User: How does this antibody Fv sit on its target, a BrnT family toxin from the Rhizobium/Agrobacterium group?
Target: MKITFDETKRAKTLRERQLDMAHLTIDFFEHATVFEARDDRFMAIGEFDGLAVTVIFKFLGTEAISVISFRRASRKERTWI
Starting design: VH: QVQLVQSGAEVKETGESLNISCKVSGNDFSAAGISWVRQMPGNGLEWMGRIDHYFDSLNYRPSFQGHVTISADKSTSTAYLQWRSLKASDTAMYYCARPGVIRYTRGSFYLEEDIWGQGTMVTVSS VL: EIVMTQSPLTLPVTPGAPASISCRSSQSLLSFFGYDYLDWYLQKPGQSPQLLIYLASNRFSGVPDRFSGSGSGTDFTLKISRVEAEDVGVYYCMQYLSLDDFGQGTRLEIK

Backbone model:
Amino acid sequence: MKITFDETKRAKTLRERQLDMAHLTIDFFEHATVFEARDDRFMAIGEFDGLAVTVIFKFLGTEAISVISFRRASRKERTWI
Amino acid sequence: QVQLVQSGAEVKETGESLNISCKVSGNDFSAAGISWVRQMPGNGLEWMGRIDHYFDSLNYRPSFQGHVTISADKSTSTAYLQWRSLKASDTAMYYCARPGVIRYTRGSFYLEEDIWGQGTMVTVSS
Amino acid sequence: EIVMTQSPLTLPVTPGAPASISCRSSQSLLSFFGYDYLDWYLQKPGQSPQLLIYLASNRFSGVPDRFSGSGSGTDFTLKISRVEAEDVGVYYCMQYLSLDDFGQGTRLEIK
Repeated sequence: MKITFDETKRAKTLRERQLDMAHLTIDFFEHATVFEARDDRFMAIGEFDGLAVTVIFKFLGTEAISVISFRRASRKERTWI
Repeated sequence: QVQLVQSGAEVKETGESLNISCKVSGNDFSAAGISWVRQMPGNGLEWMGRIDHYFDSLNYRPSFQGHVTISADKSTSTAYLQWRSLKASDTAMYYCARPGVIRYTRGSFYLEEDIWGQGTMVTVSS
Repeated sequence: EIVMTQSPLTLPVTPGAPASISCRSSQSLLSFFGYDYLDWYLQKPGQSPQLLIYLASNRFSGVPDRFSGSGSGTDFTLKISRVEAEDVGVYYCMQYLSLDDFGQGTRLEIK
């Protein structure tokens, strides 16, 4: 499983939220609670470096995922950890 | 716990503009997309489009693209369906809906919340 | 757009009898993950639609076990084992593999 992302979005997320998409690992996704929404979009809620976070992603075939968004989990989202 | 509350019934004339709303109560708007569904008198359900502020997406059924505008305001947790110029054929009931999401667990899954608004009746006379 | 075709369009049923509604899609609804992206809804008179069955065969929370869904690919069936008066309304299948499309609806009536 390969983790990909848009570099411009990564830089913005790191600057604005102090979360780096490049530090996400397969381990995070394997332990997260995963939701499937409409239009091929997925949400993973879990712990990252002691923080409750939410990752929005989509699959790229069977071999990769594309991280679309990476942020702190909301109060409701934290209930799934 | 989460509800979709739509704006009230409208009686309009052809050529007028209209904006109807769908407010998400329970502070969950950012977590789900909002679809709009039309039901013309005596007819079935017709999906119009979906806005998902959470996933930054906006999709229309092609037949509605250009005729209506779907938008949302995250600060008020409200989705909108707008017409710049109403036609008599726009007379219908309009629903907003938050489609359910599939939660995956070890070896299983469960659908989380599928919620519909109460509907907004729009009547357009010539 | 995926064309969703329901039959019958009107279904008169004697109370207590079984009912069966067919839904056919113009293309397969089977996803990459092996699930059929087909839901069944009921719209009771004067009410908003409510979800009955998701992913072709799974009952939504609170739906009585007399409702069941089956099928895969392009052919799907909703069954009601014993129709009750409260089951009156219009039943819709809906695909969400590629955007969303509803079937034309099946009106269930008590005769």

Expert: The structures, and every judgment that binding rises, falls or holds, are computed rather than measured. H: and L: mark heavy and light chain residues, target residues have no prefix, and numbering runs sequentially along each chain.

CDR-H3 lies along a target strand, with H:I102 and H:Y104 pairing backbone to backbone with E36 and V34, while H:R103 rests against T33, F35 and W80. In CDR-H2, H:Y54 and H:F55 cover a patch around A37, M43 and I56, H:Y54 hydrogen bonds to R71 and E77, and H:R50 forms a salt bridge with D39. The light chain meets E36 with H-bonding L:Y37 and R38 with L:D39 and L:Y96, while L:F32 and L:F33 lie around F59 to T62.

User: Could H:P99L + L:Y35E boost predicted binding?

Expert: No, binding likely stays level, so neither edit is kept. Leucine only grazes R38, which the proline rested against, and neither residue at L:35 holds a lasting contact. H:F55 gains M43 and L:F33 gains E36, perhaps offsetting the loss.

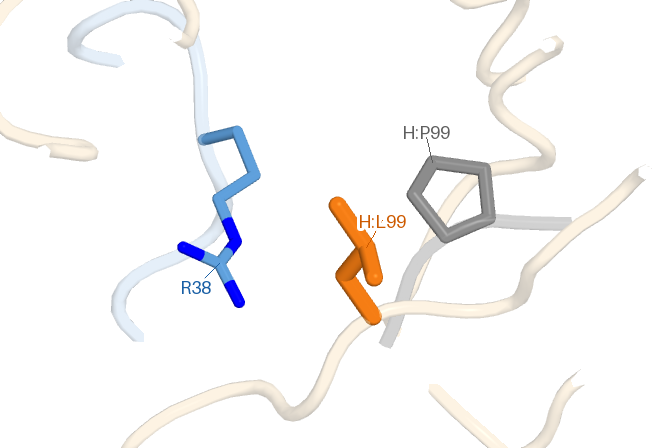
H:P99L beside R38, with the old side chain gray, the new one orange and target residues blue. Only one of the repeated predictions is pictured each time, with dashes for its possible hydrogen bonds; the description keeps to bonds found in a majority of the models.

User: I only have budget for predicted improvements. Does H:Y54R + H:Y104R qualify?

Expert: It doesn't; predicted binding goes down, and the complex cannot be placed reliably. Both tyrosines combined ring packing with hydrogen bonding, H:Y54 around M43 and R71, H:Y104 at V34 and E36. Flexible, charged arginines may substitute poorly, though their effects are not separated here.

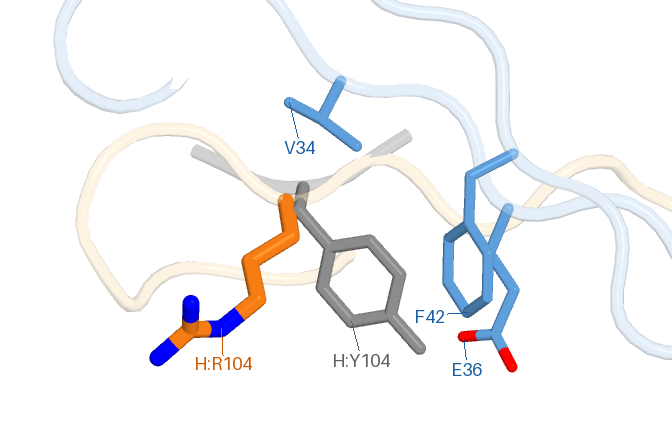
H:Y104R with target residues V34, E36 and F42.

User: Would H:F55R + H:E112D be a step backward?

Expert: Yes, predicted binding worsens, with no dependable pose. H:F55 lay against A37, R41 and I56, where arginine would bring charge to nonpolar surface and another cation. That makes it the likelier culprit, since H:E112 only brushed F35 and W80.

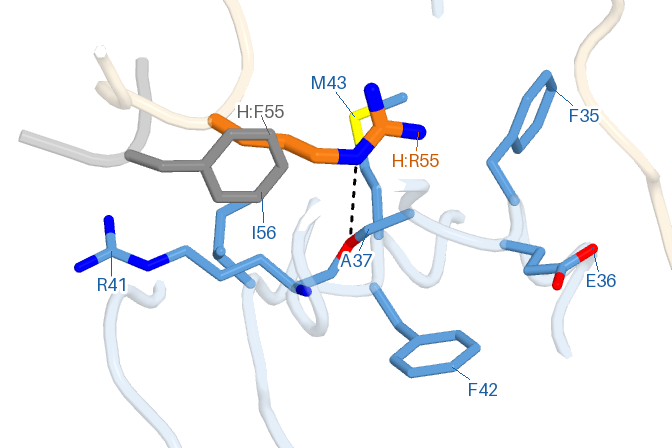
H:F55R with target residues including A37, R41, M43 and I56.

User: Could H:R50K + H:P99R + H:I102T + H:Y104A strengthen the modelled binding?

Expert: No, it likely reduces binding sharply, and the pose becomes uncertain. The edits alter the salt bridge partner of D39, put a positive charge near R38 and trim the side chains lying along V34 and E36. Any of these could contribute.

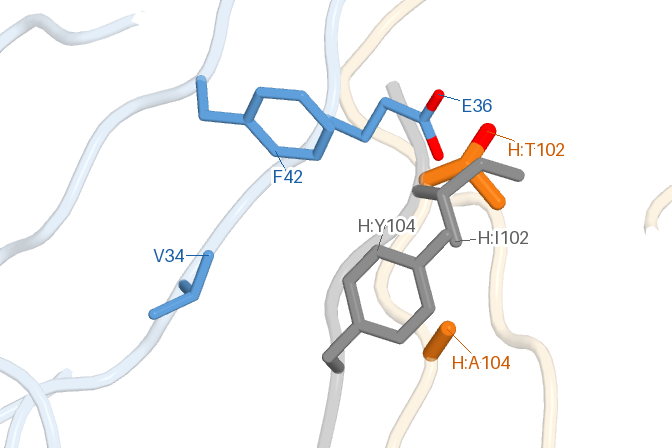
H:Y104A and H:I102T, laid onto the earlier design's pose, with V34, E36 and F42.

User: Does H:R50W + H:Y54V + H:S57H + H:R103Y earn a place in my budget?

Expert: It doesn't; predicted binding falls steeply, with no trustworthy arrangement. Tryptophan cannot form a salt bridge with D39, nor can valine hydrogen bond to R71 and E77. The side chains beside R41 and over F35 and W80 change too, so blame cannot be assigned.

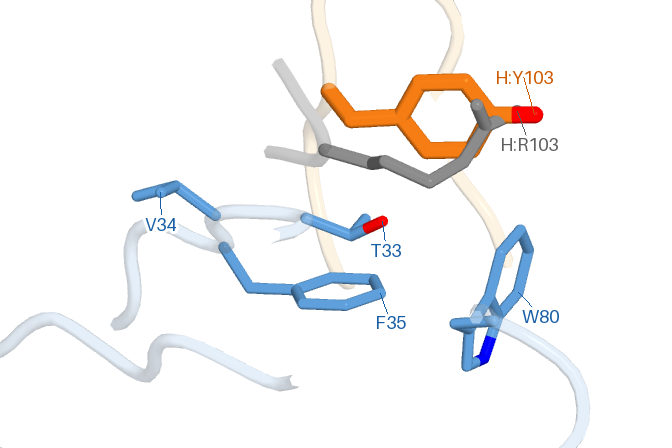
H:R103Y, laid onto the earlier design's pose, with T33, V34, F35 and W80.

User: Would H:Y54Q + H:N59R + H:V101R + H:I102R set the binder back?

Expert: Yes, expected binding is far worse, and the placement is unresolved. The ring over M43 and I56 disappears, and arginines replace compact nonpolar residues against A37 and E36. Any attraction to E36, or to D39 near H:N59, apparently fails to compensate.

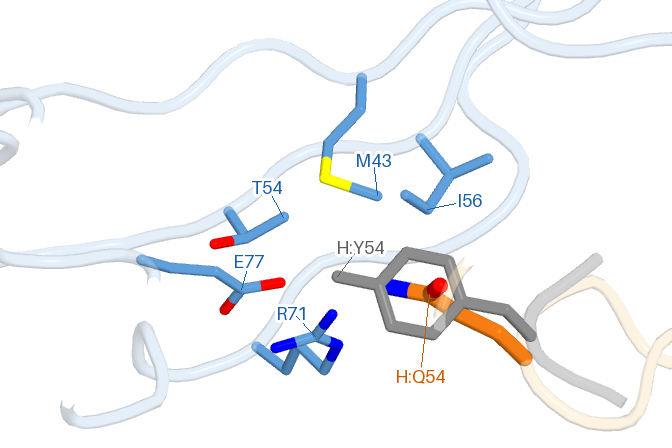
H:Y54Q with target residues including M43, I56, R71 and E77.

User: Could H:S57I raise predicted affinity?

Expert: Yes, it likely boosts binding, and this design becomes the current lead. Serine only skimmed R41, whereas isoleucine settles against both D39 and R41. Charged residues have nonpolar stems, which the larger, branched side chain probably covers.

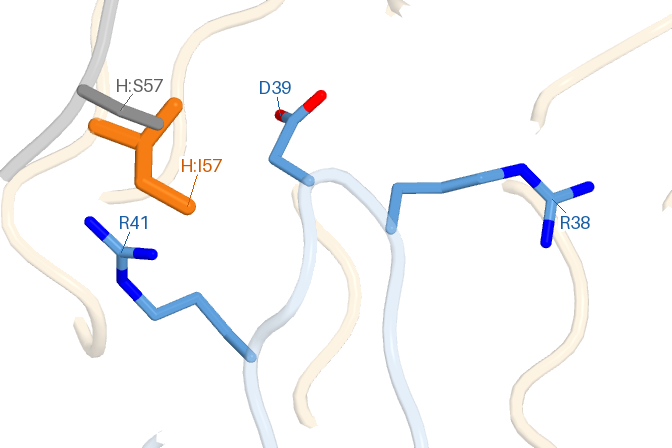
H:S57I with target residues R38, D39 and R41.

User: Does adding H:Y54R alone qualify for the budget?

Expert: It doesn't; predicted binding goes down. In the current lead the tyrosine only lightly contacts I56 and R71, and arginine just brushes M43. H:N27 gains a hydrogen bond to K76, but H:Y104 loses its packing against E36. A positive charge near R71 may be unwelcome.

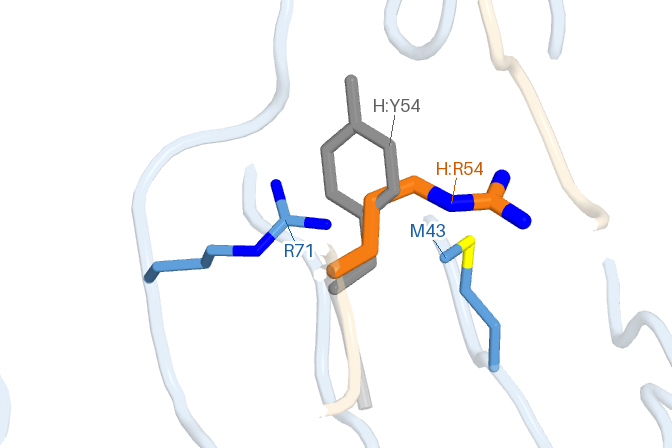
H:Y54R with target residues M43 and R71.

User: Would L:Y37W be a step backward?

Expert: Yes, modelled binding worsens. Tryptophan still lies against E36 but loses the tyrosine's hydrogen bond to it. This suggests that the site needs a well-placed hydroxyl more than a larger ring.

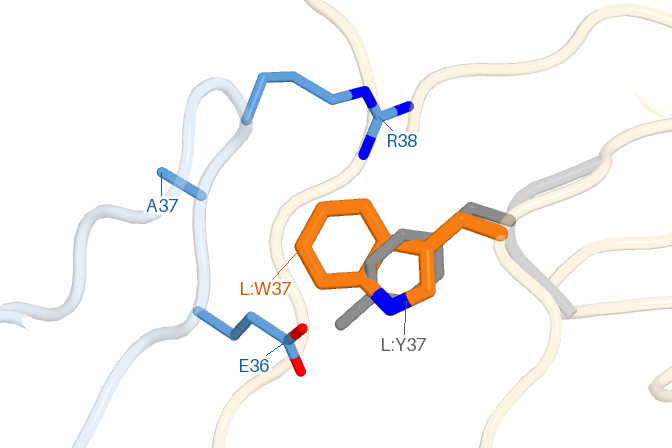
L:Y37W with target residues E36, A37 and R38.

User: Could H:Y54G + L:F32Y improve predicted binding?

Expert: No, it likely weakens binding greatly, and no reliable pose emerges. Glycine removes the side chain near I56 and R71 and may loosen CDR-H2. Tyrosine merely adds a hydroxyl to the ring beside T62, though its share is unknown.

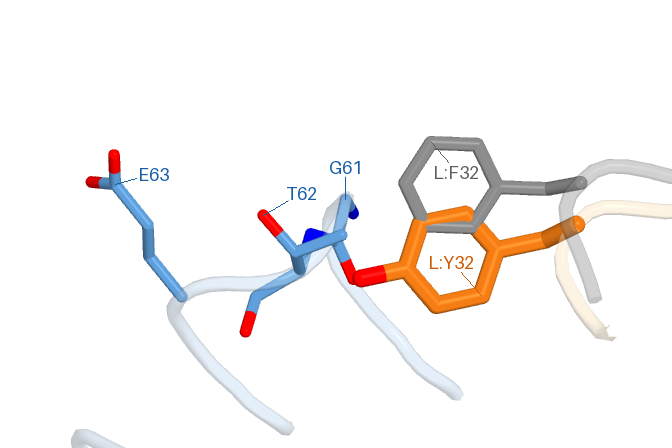
L:F32Y, laid onto the earlier design's pose, with G61, T62 and E63.

User: Is H:I57A worth my budget?

Expert: It isn't; predicted binding drops heavily, leaving the pose in doubt. Alanine is probably too short to cover D39 and R41 as isoleucine does. The original serine was also small and did hold a pose, so lost contacts don't fully explain the drop.

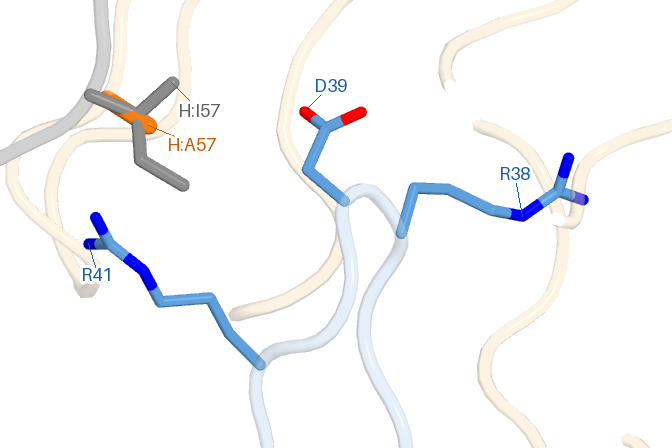
H:I57A with target residues R38, D39 and R41.

User: Would H:A31I + H:E113S be a setback?

Expert: No, it is a predicted step forward, and both edits join the current lead. Isoleucine keeps alanine's contact with M43 and extends to A37, plausibly filling the nonpolar patch better. H:E113 has already lost its starting salt bridge to K76, and serine makes no lasting contact either. Neither edit is tested alone.

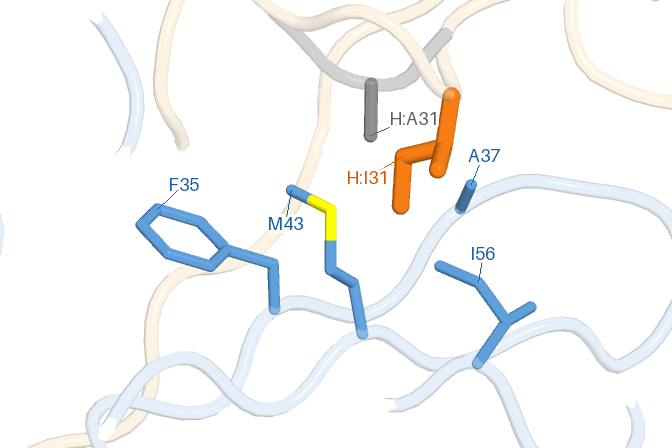
H:A31I with target residues F35, A37, M43 and I56.

User: Could H:N27Y + H:S30V + L:F33I + L:D39K boost expected binding?

Expert: No, it likely cuts binding severely, and the complex has no settled arrangement. L:D39K turns the salt bridge partner of R38 into a like charge, a plausible cause. L:F33I also removes the ring against F59, while the heavy chain positions had little contact to lose.

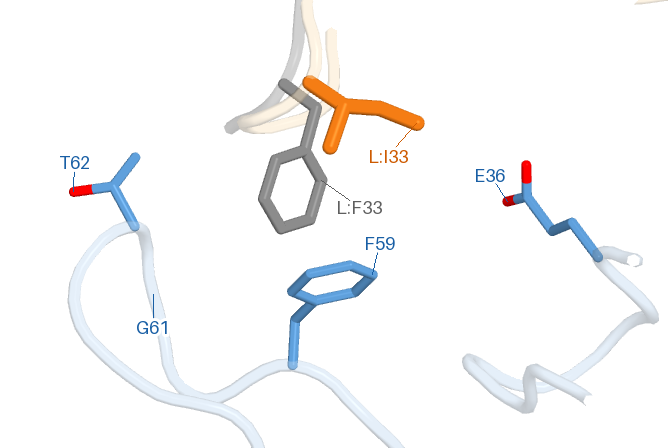
L:F33I, laid onto the earlier design's pose, with E36, F59, G61 and T62.

User: Does H:Y104R by itself make the budget?

Expert: It doesn't; predicted binding goes far down. Arginine preserves the backbone pairing with V34 and forms a salt bridge with E36, but gives up the ring's packing against both. The ion pair is apparently worth less than that close fit.

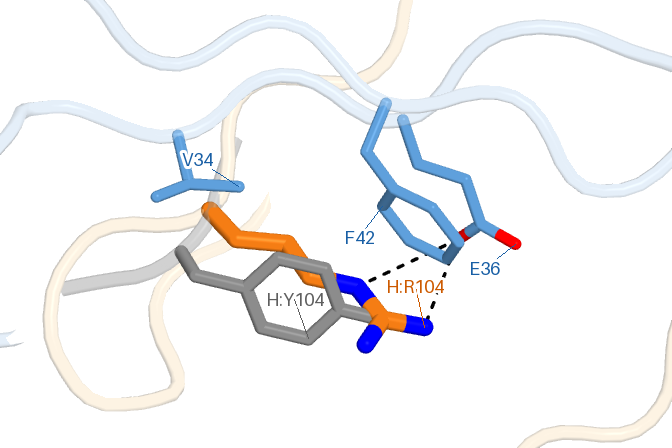
H:Y104R with target residues V34, E36 and F42.

User: Would H:D56S + H:I57S + H:Y104R + H:E112D lose ground?

Expert: Yes, predicted binding worsens. Arginine again trades packing for a salt bridge, H:S57 loses R41, H:D112 no longer brushes W80, and H:56 stays out of contact. H:I31 and H:Y54 now reach W80, and H:R103 switches from resting on it to hydrogen bonding its backbone. Whether this makes the loss milder than with H:Y104R alone is unclear.

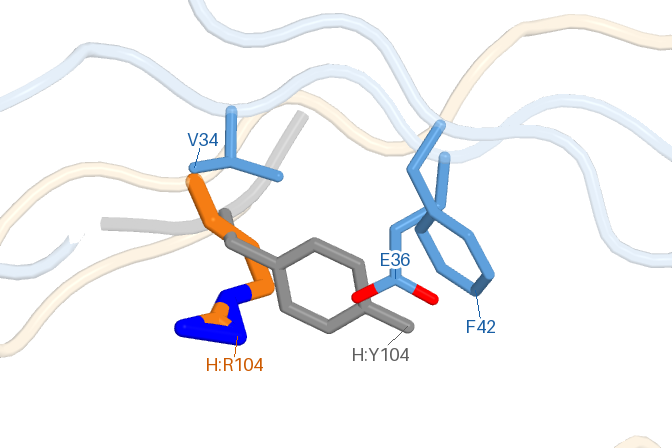
H:Y104R with V34, E36 and F42 of the target.

User: Could H:Y104H + H:E112L + L:F32N + L:Y96W increase predicted affinity?

Expert: Yes, it likely boosts binding, and all four enter the current lead. Histidine keeps the backbone pairing, the V34 packing and the hydrogen bond to E36, though it no longer lies against E36. Leucine nestles against F35 and W80, a nonpolar surface that should suit it better than glutamate.

L:N32 retains T62 but not G61, and L:W96 still covers R38. Elsewhere, H:V101 gains A37 and L:Y35 hydrogen bonds to E36, while H:G100 loses its backbone bond to R38. The leucine is an appealing explanation, but no edit is isolated.

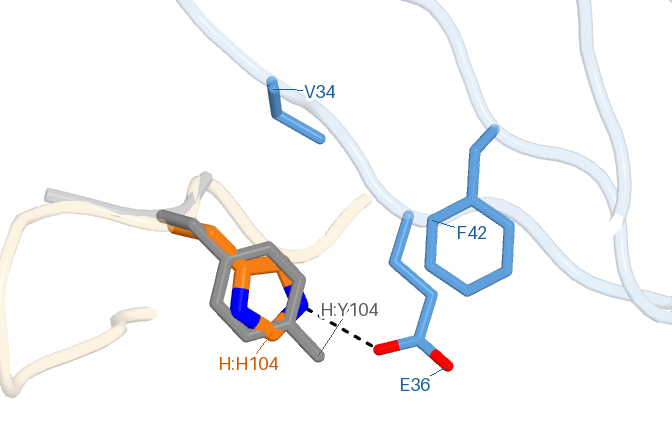
H:Y104H with target residues V34, E36 and F42.

User: Does H:P99F + H:H104R qualify for funding?

Expert: It doesn't; computed binding goes down. Phenylalanine contacts R38 as proline did, but arginine loses the backbone pairing and the bond to E36, only grazing V34. L:N32 also leaves T62. Arginine is the likelier cause, given its earlier result alone.

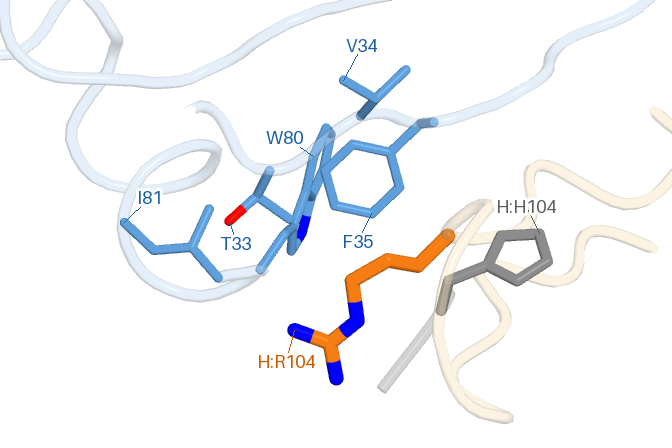
H:H104R, with the old binder laid onto the new pose, near T33, V34, F35 and W80.

User: Would H:N27W + H:P99Y + L:Y37N + L:D39Q be a step backward?

Expert: Yes, predicted binding worsens greatly, without a credible pose. Neutral glutamine cannot keep the salt bridge to R38, and asparagine is probably too short to replace the tyrosine at E36. Bulky rings also arrive near K76 and R38, so the cause may be shared.

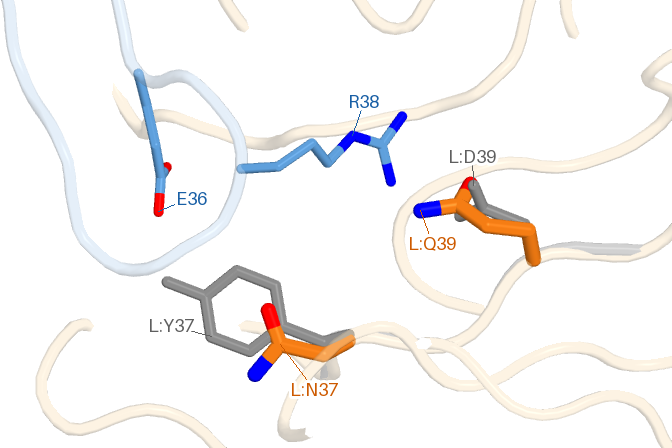
L:Y37N and L:D39Q, laid onto the earlier design's pose, with E36 and R38.

User: Which design comes out best, and what does this target want?

Expert: The best carries H:A31I + H:S57I + H:Y104H + H:E112L + H:E113S + L:F32N + L:Y96W. It is predicted to bind far better than the start, with a confidently modelled interface.
Final design: VH: QVQLVQSGAEVKETGESLNISCKVSGNDFSIAGISWVRQMPGNGLEWMGRIDHYFDILNYRPSFQGHVTISADKSTSTAYLQWRSLKASDTAMYYCARPGVIRHTRGSFYLLSDIWGQGTMVTVSS VL: EIVMTQSPLTLPVTPGAPASISCRSSQSLLSNFGYDYLDWYLQKPGQSPQLLIYLASNRFSGVPDRFSGSGSGTDFTLKISRVEAEDVGVYYCMQWLSLDDFGQGTRLEIK

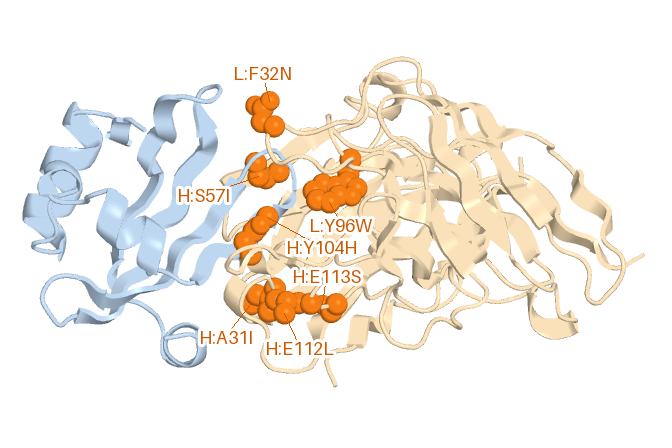
The whole final complex, with the target pale blue, the binder pale orange and side chains that differ from the start as orange spheres.

The predictions favor a CDR-H3 that pairs with the target strand through the backbones of H:102 and H:104, with a hydrogen-bonding ring, tyrosine or histidine, at H:104. E36 suits neutral donors, including tyrosine at L:37. The best design also keeps the salt bridges from L:D39 to R38 and from H:R50 to D39.

Around this polar core, they favor nonpolar cover: aromatics at H:54 and H:55 over M43 and I56, isoleucine at H:57 against D39 and R41, and probably leucine at H:112 beside H:R103 on F35 and W80. Of the retained edits, only H:S57I is supported in isolation.

They disfavor arginine at H:54 or H:104, even with acidic partners nearby, as well as shrinking H:57 or replacing L:Y37 with tryptophan. Designs that disturb either salt bridge also fare poorly in the predictions, though always alongside other edits.